Biochemist: The target is a MarR family winged helix-turn-helix transcriptional regulator from Demequina.

Target sequence: MTSRTDHLADVATAAISVARKIQSVPFDDPGIVPLCHLDRIVIRHIDRFPGLQPSEVAADLGLQASNTSTAIRSLTRLGLVEKRTDGADRRAKHLHLTAAGEDVGRRVRGEWAALLDPLVSSDEDAATLARALVALDDALNRHVGSHGALGPDHTEPGAQASTSVTPS

Starting nanobody: QVQLQESGGGLVQSGGSLRLSCAASRNIRSIYEVGWYRQAPGNQRELVASINAYGFTDYVDSVKGRFTISRDIAENTVYLQMNSLNPEDTAVYYCKGVRSPSGLGGDYWGKGTQVTVSS

Predicted structure:
Amino acid sequence: MTSRTDHLADVATAAISVARKIQSVPFDDPGIVPLCHLDRIVIRHIDRFPGLQPSEVAADLGLQASNTSTAIRSLTRLGLVEKRTDGADRRAKHLHLTAAGEDVGRRVRGEWAALLDPLVSSDEDAATLARALVALDDALNRHVGSHGALGPDHTEPGAQASTSVTPS
Amino acid sequence: QVQLQESGGGLVQSGGSLRLSCAASRNIRSIYEVGWYRQAPGNQRELVASINAYGFTDYVDSVKGRFTISRDIAENTVYLQMNSLNPEDTAVYYCKGVRSPSGLGGDYWGKGTQVTVSS
């Protein structure tokens, strides 16, 4: 019988391995400009939650501030992200996708779905996987919020694991 | 800014049903989590049910099987269907929105709606 300790270690190892393998697969869609792995995650997050500040994106994704800034600059240079002055604080820069960014975000989502579609056999299995991973990501976000930043800054491409931080 | 407005509260007999609505001033797909909380007199506000941006729900044990949280993206509204109500469910019910997974985007609260369950 496999112990709880063994199961938890397997969860961590598998999550890291799955993330690296997903990041290693090139996109087929020629309508997607070349994006590094971090840019793909950041554009998806801005697509889902428009109007966040860069620090909030970094916190939501468990990223170092420098890596987040680099991704946002890259996406802005590509014409995919823009900064707006929303609300009363004119110094606060709120991130939104441009029309081109929305199109790229949709295409990135499509590429990841197309990758996984033949690999996950049923709708029920897909929902189960998504629920478990999102729940763990949320729990890690709450843990990091009470114990400090998640993980050290990594210099290797594709080493980033995203996390969510719950409200505190 | 996100504004949340609750409606659907009222007086109902034990065993009855009510449906609460939480209408949002912005697209609820862009709100990471919406939750219903309740506060009875003399008690602290407690979570009742939540639904996140991925559609996953959670419930406090005392309402499982009786309450259902759902959302209607076209109507920009989150619902709490409350069945088999009992007097212990009497409280002011509040809708809370969490802007993003980290919570740094802020929390938004509605004004609350009274639910009273008579014996």

Structural biologist: Every structure here is modeled, and every statement about binding is a prediction drawn from those models, not a measurement.

Biochemist: Numbering sequentially along each chain, what does S102L do in the binder's CDR3?

Structural biologist: It scores far below its parent, the starting design. Ser102 sits against the target's Ala59 and Asp60, hydrogen bonding to Asp60 through both backbone and side chain. With leucine, the binder has no reliable placement. Losing the hydroxyl and pushing a greasy group toward a carboxylate is the likely cause.

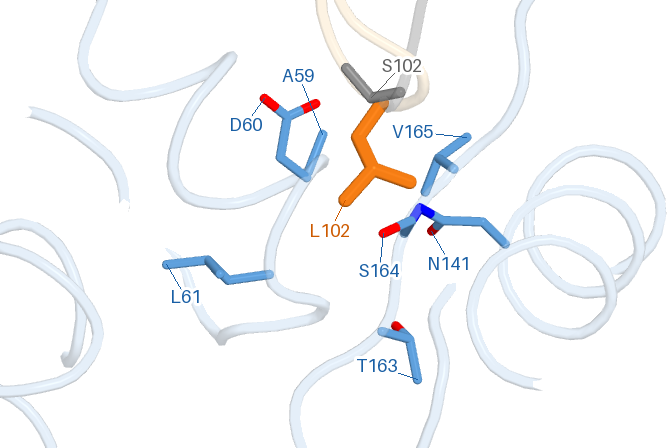
S102L laid onto the parent's pose near target Ala59 and Asp60, with the old side chain gray, the new one orange and target residues blue. Dashes in these pictures mark polar contacts in a single prediction; the text goes by what most predictions agree on, which may be fewer bonds.

Biochemist: What about S30A in CDR1 with R99K in CDR3?

Structural biologist: That variant is predicted to bind more weakly. In the parent, Ser30 rests on target Pro50, while Arg99 lies against target Leu52 and hydrogen bonds to the backbone of neighboring Gly51. Alanine drops a hydroxyl, and lysine keeps the charge with less reach. Either could matter, but the new pose is too uncertain to read.

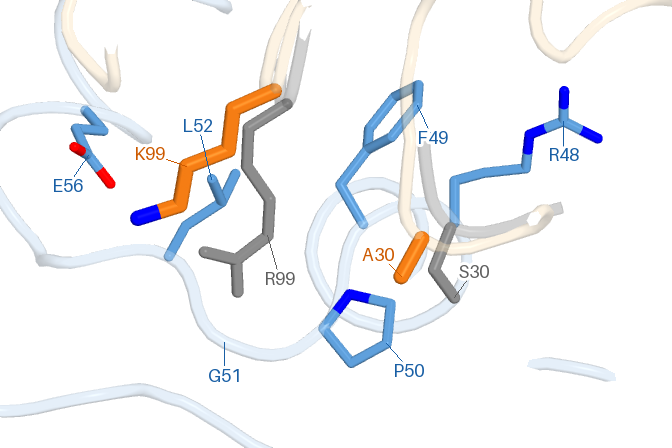
S30A and R99K, with target Pro50, Gly51 and Leu52.

Biochemist: And T57W in CDR2 with G103N in CDR3?

Structural biologist: It scores about level with the parent, so neither swap is kept. The pose shifts, yet tryptophan only grazes target Arg131, as threonine does. Gly103 brushes target Asp60, and the asparagine replacing it finds no lasting partner.

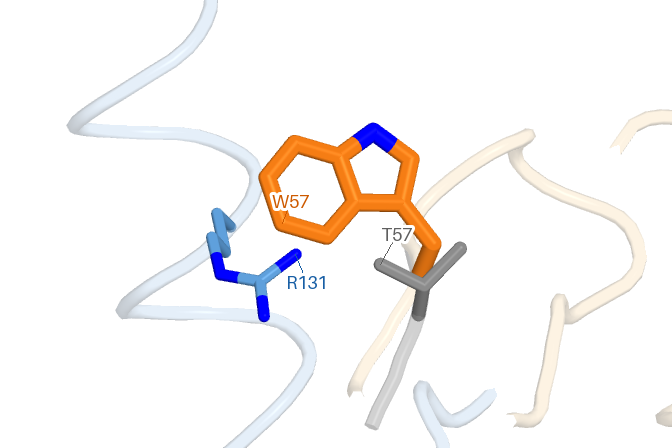
T57W beside target Arg131.

Biochemist: How does R29L in CDR1 fare with F56W in CDR2?

Structural biologist: The pair is predicted to destabilize the complex. Arg29 only skims the target's Arg48 and Phe49, whereas Phe56 lies on a target helix at Ala130, Arg131 and Val134. That patch may fit a phenyl ring better than a larger indole, but the variant's placement is unreliable and neither swap is isolated.

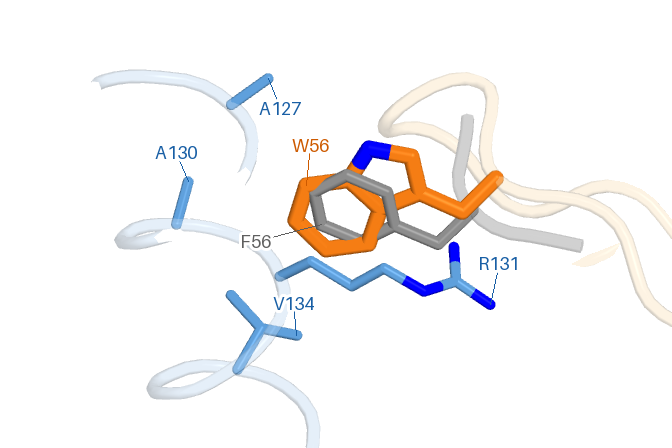
F56W with target Ala127, Ala130, Arg131 and Val134.

Biochemist: What happens with R29Y plus L104E in CDR3?

Structural biologist: This is expected to be a weaker binder. The parent's Arg29 is peripheral, and its Leu104 leans on target Ala59. Glutamate would trade that nonpolar contact for a negative charge near target Glu56. Repulsion is plausible, though no clear pose emerges and the tyrosine may contribute.

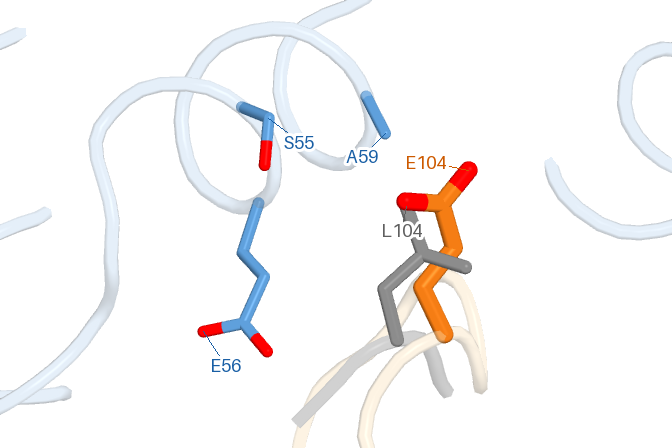
L104E with target Ser55, Glu56 and Ala59.

Biochemist: Suppose CDR3 takes both R99L and G105S.

Structural biologist: Predicted binding is essentially unchanged, and the parent stays. Leu99 gives up arginine's contacts with target Gly51 and Leu52, and just brushes target Phe49. Meanwhile Ser105 hydrogen bonds to target Glu56, which glycine hardly reaches, and the binder's Leu104 settles against that glutamate too. The gains may offset the losses.

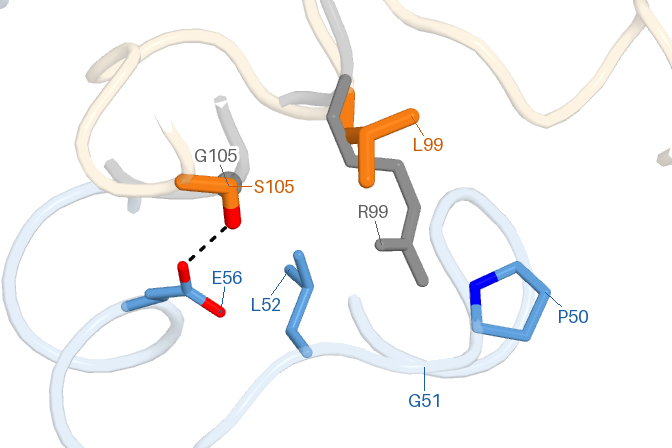
R99L and G105S, with target Gly51, Leu52 and Glu56.

Biochemist: What do I31L in CDR1 and G103R do together?

Structural biologist: This variant is predicted to bind more tightly, and it becomes the parent. Residue 31 grazes target Phe49 either way. Where glycine offers almost nothing, Arg103 forms a salt bridge with target Asp138 and lies against target Arg142. Those contacts probably outweigh having two positive charges close together, although I cannot exclude a contribution from Leu31.

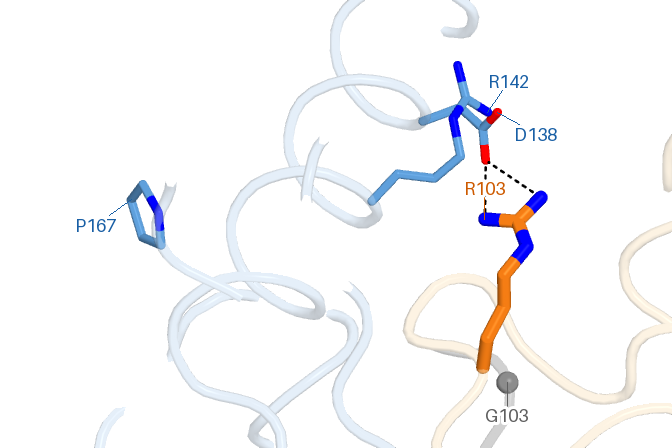
G103R with target Asp138 and Arg142.

Biochemist: On that parent, what does V98I do in CDR3?

Structural biologist: It scores about the same and is not carried forward. Neither valine nor isoleucine makes a persistent contact with the target, so the extra carbon apparently has nothing to engage.

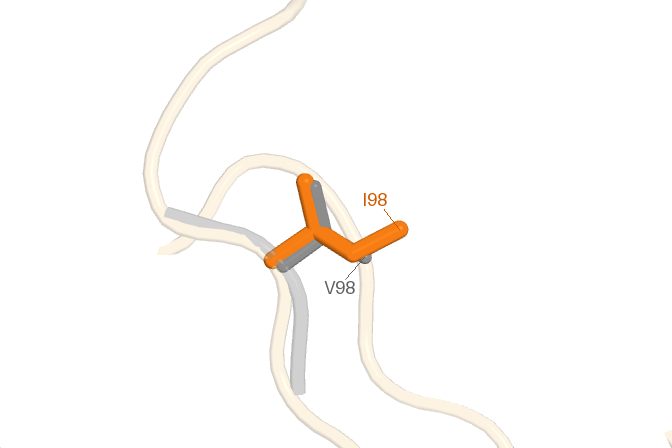
V98I, with no target residue near enough to be drawn.

Biochemist: And R103W?

Structural biologist: It is predicted to destabilize the complex severely. Tryptophan cannot replace arginine's salt bridge to target Asp138, and the binder no longer takes a well-defined position. This lone swap shows that the choice at 103 matters in the predictions, perhaps through lost charge, a rigid ring that fits poorly, or both.

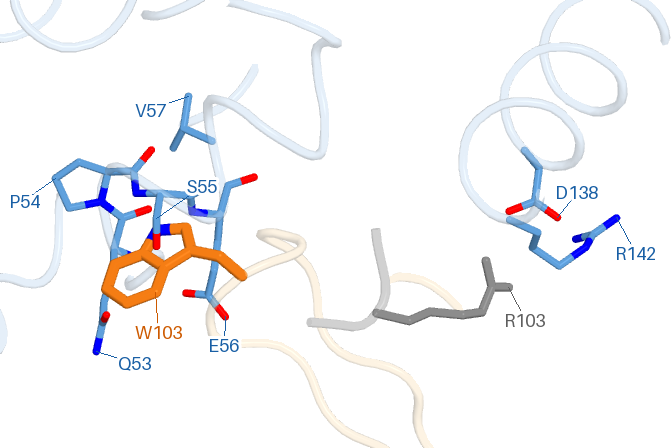
R103W laid onto the parent's pose, with target Glu56, Asp138 and Arg142 among the residues drawn.

Biochemist: What if L31I restores the isoleucine, alongside S100G in CDR3?

Structural biologist: The result scores below the parent. Residue 31 still only skims target Phe49. Ser100 contacts target Leu52 and hydrogen bonds to target Asp60, whereas glycine retains just a faint touch on Asp60. The missing serine side chain is the more visible explanation, though the two swaps are not separated.

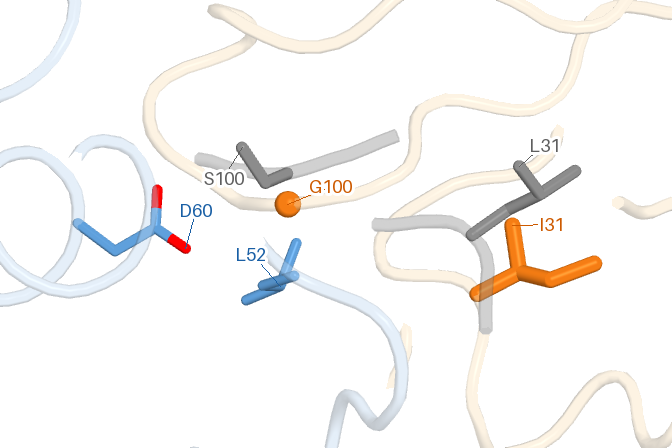
S100G and L31I, with target Leu52 and Asp60.

Biochemist: How about two alanines, T57A and G105A?

Structural biologist: A stronger binder is expected, and both swaps pass into the new parent. The contacts do not explain it well. Thr57's backbone hydrogen bond to target Arg131, present in the outgoing parent, fades to a light touch, and binder Arg99 comes off target Leu52. Ala105 merely brushes that leucine, along with target Glu56, which glycine already grazes.

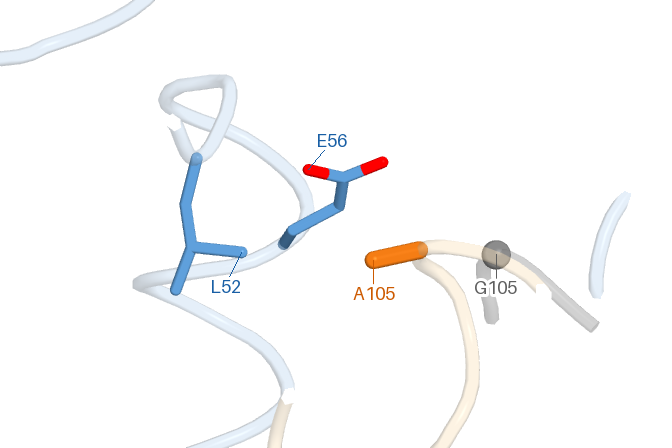
G105A with target Leu52 and Glu56.

Biochemist: What does D107Q do in CDR3?

Structural biologist: It is predicted to stabilize the complex, so this variant takes over as parent. Neither residue at 107 holds on to the target, but its neighbors adjust. Binder Arg99 moves its hydrogen bond from the backbone of target Gly51 to that of Pro50 and regains target Leu52, while binder Leu104 gains contact with target Glu56. The benefit looks indirect, perhaps from removing a negative charge on a loop that faces acidic residues.

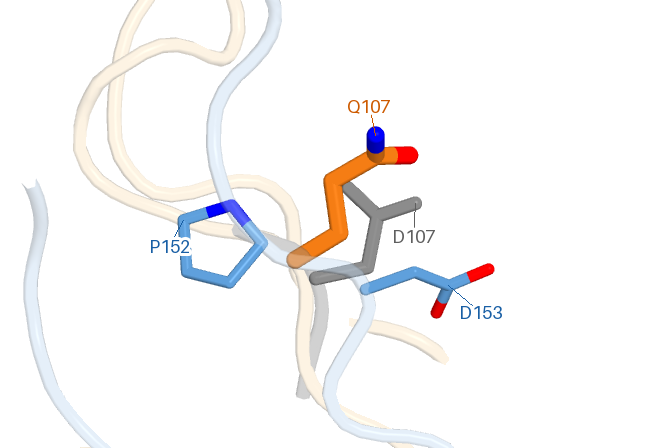
D107Q, with the earlier binder laid onto the new pose, near target Pro152 and Asp153.

Biochemist: How does F56I combine with R103F?

Structural biologist: The variant is predicted to bind far more weakly. Isoleucine removes the ring that covers the target's Ala130, Arg131 and Val134, and phenylalanine cannot form a salt bridge with target Asp138. There is no trustworthy pose to inspect. The result echoes the tryptophan at 103, but Ile56 may share the cost.

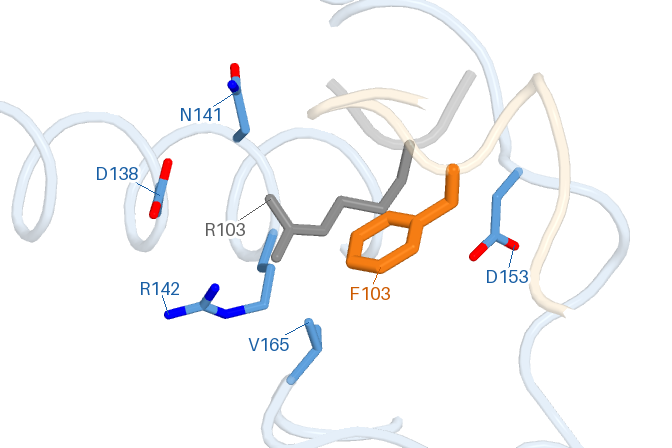
R103F with target Asp138, Asn141 and Arg142.

Biochemist: And R29Y again, now with Y108L in CDR3?

Structural biologist: It scores far below the parent. Arg29's faint touch on target Arg48 disappears, and residue 108 has no stable target contact in either form. Elsewhere, binder Arg99 returns its hydrogen bond from target Pro50 to Gly51 and leaves Leu52, and binder Leu104 loses target Glu56. That undoes the rearrangement seen with D107Q. The swapped positions may help shape the loops, since their own contacts cannot explain so large a drop.

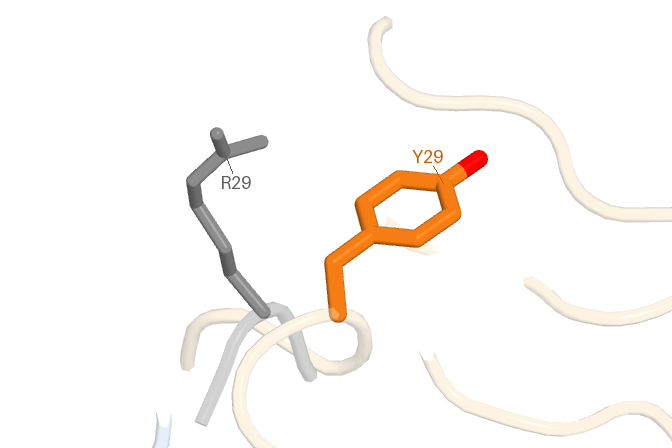
R29Y, with no target residue close enough to show.

Biochemist: What comes of Y54T in CDR2 with P101K in CDR3?

Structural biologist: This is expected to be a much weaker binder. Tyr54 lies against the target's Arg48 and Val134, and Pro101 nestles among the target's His45, Phe49 and Asp60. Threonine offers less surface, while lysine replaces a compact, rigid ring with a long, charged chain. Either could spoil the fit, and the variant cannot be placed with confidence.

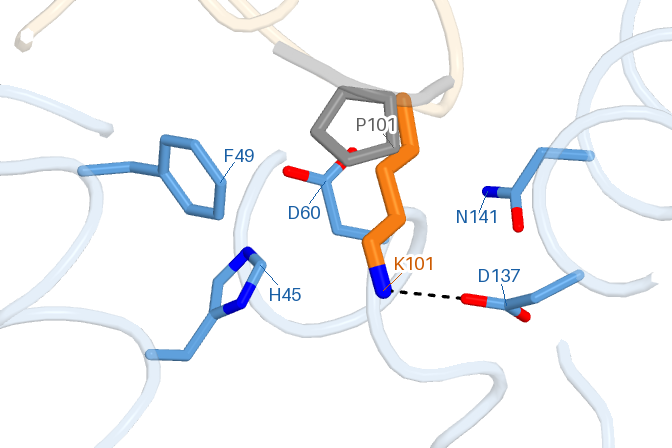
P101K with target His45, Phe49 and Asp60.

Biochemist: And Y54L by itself?

Structural biologist: Leucine scores below tyrosine, so the parent stands. It still contacts target Arg48 and Val134, which suggests that reaching the same partners is not enough. A broad aromatic face may cover them better than a branched aliphatic chain.

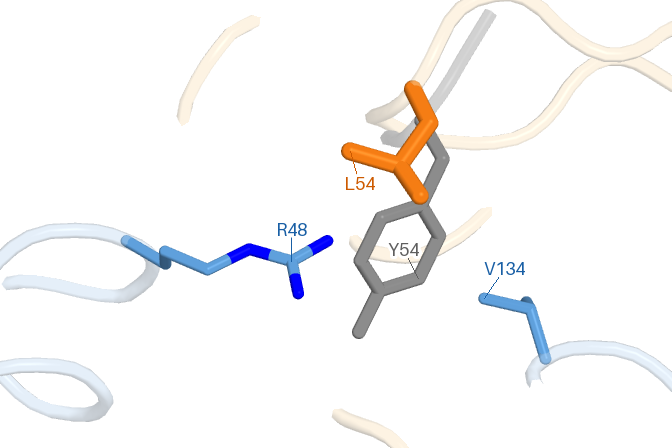
Y54L with target Arg48 and Val134.

Biochemist: Which design comes out best overall?

Structural biologist: The one carrying I31L, T57A, G103R, G105A and D107Q. It is predicted to bind far more tightly than the start, with a confidently modeled interface.

Its sequence: QVQLQESGGGLVQSGGSLRLSCAASRNIRSLYEVGWYRQAPGNQRELVASINAYGFADYVDSVKGRFTISRDIAENTVYLQMNSLNPEDTAVYYCKGVRSPSRLAGQYWGKGTQVTVSS

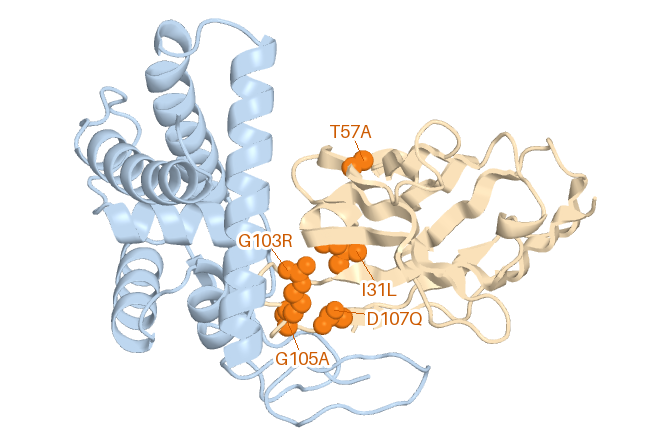
The whole final complex, with the target pale blue, the binder pale orange and the side chains that differ from the start as orange spheres.

Biochemist: So what does this target want from a binder?

Structural biologist: In CDR3, the predictions favor small hydrogen bonding side chains at 100 and 102, where serines engage target Asp60, with a compact proline between them. They favor arginine at 103, reaching target Asp138. In CDR2, they favor the aromatic Tyr54 and Phe56 around target Val134, though the evidence for Phe56, like that for Ser100 and Pro101, comes from paired swaps.

The final model also has binder Tyr32 against target Phe49 and hydrogen bonded to Asp138, plus salt bridges from binder Glu33 to target Arg142 and binder Asp58 to target Arg131. No swap tests those. Alanines at binder positions 57 and 105 are favored as a pair, and in that model the first makes a backbone hydrogen bond to target Arg131 while the second rests on target Glu56. Glutamine is preferred to aspartate at 107, even without a direct contact.

The predictions argue most directly against leucine at 102, tryptophan at 103 and leucine at 54. With less certainty, they also discourage glycine at 100, lysine at 101, phenylalanine at 103, glutamate at 104, and replacing Arg29 or Tyr108 merely because they make little contact with the target.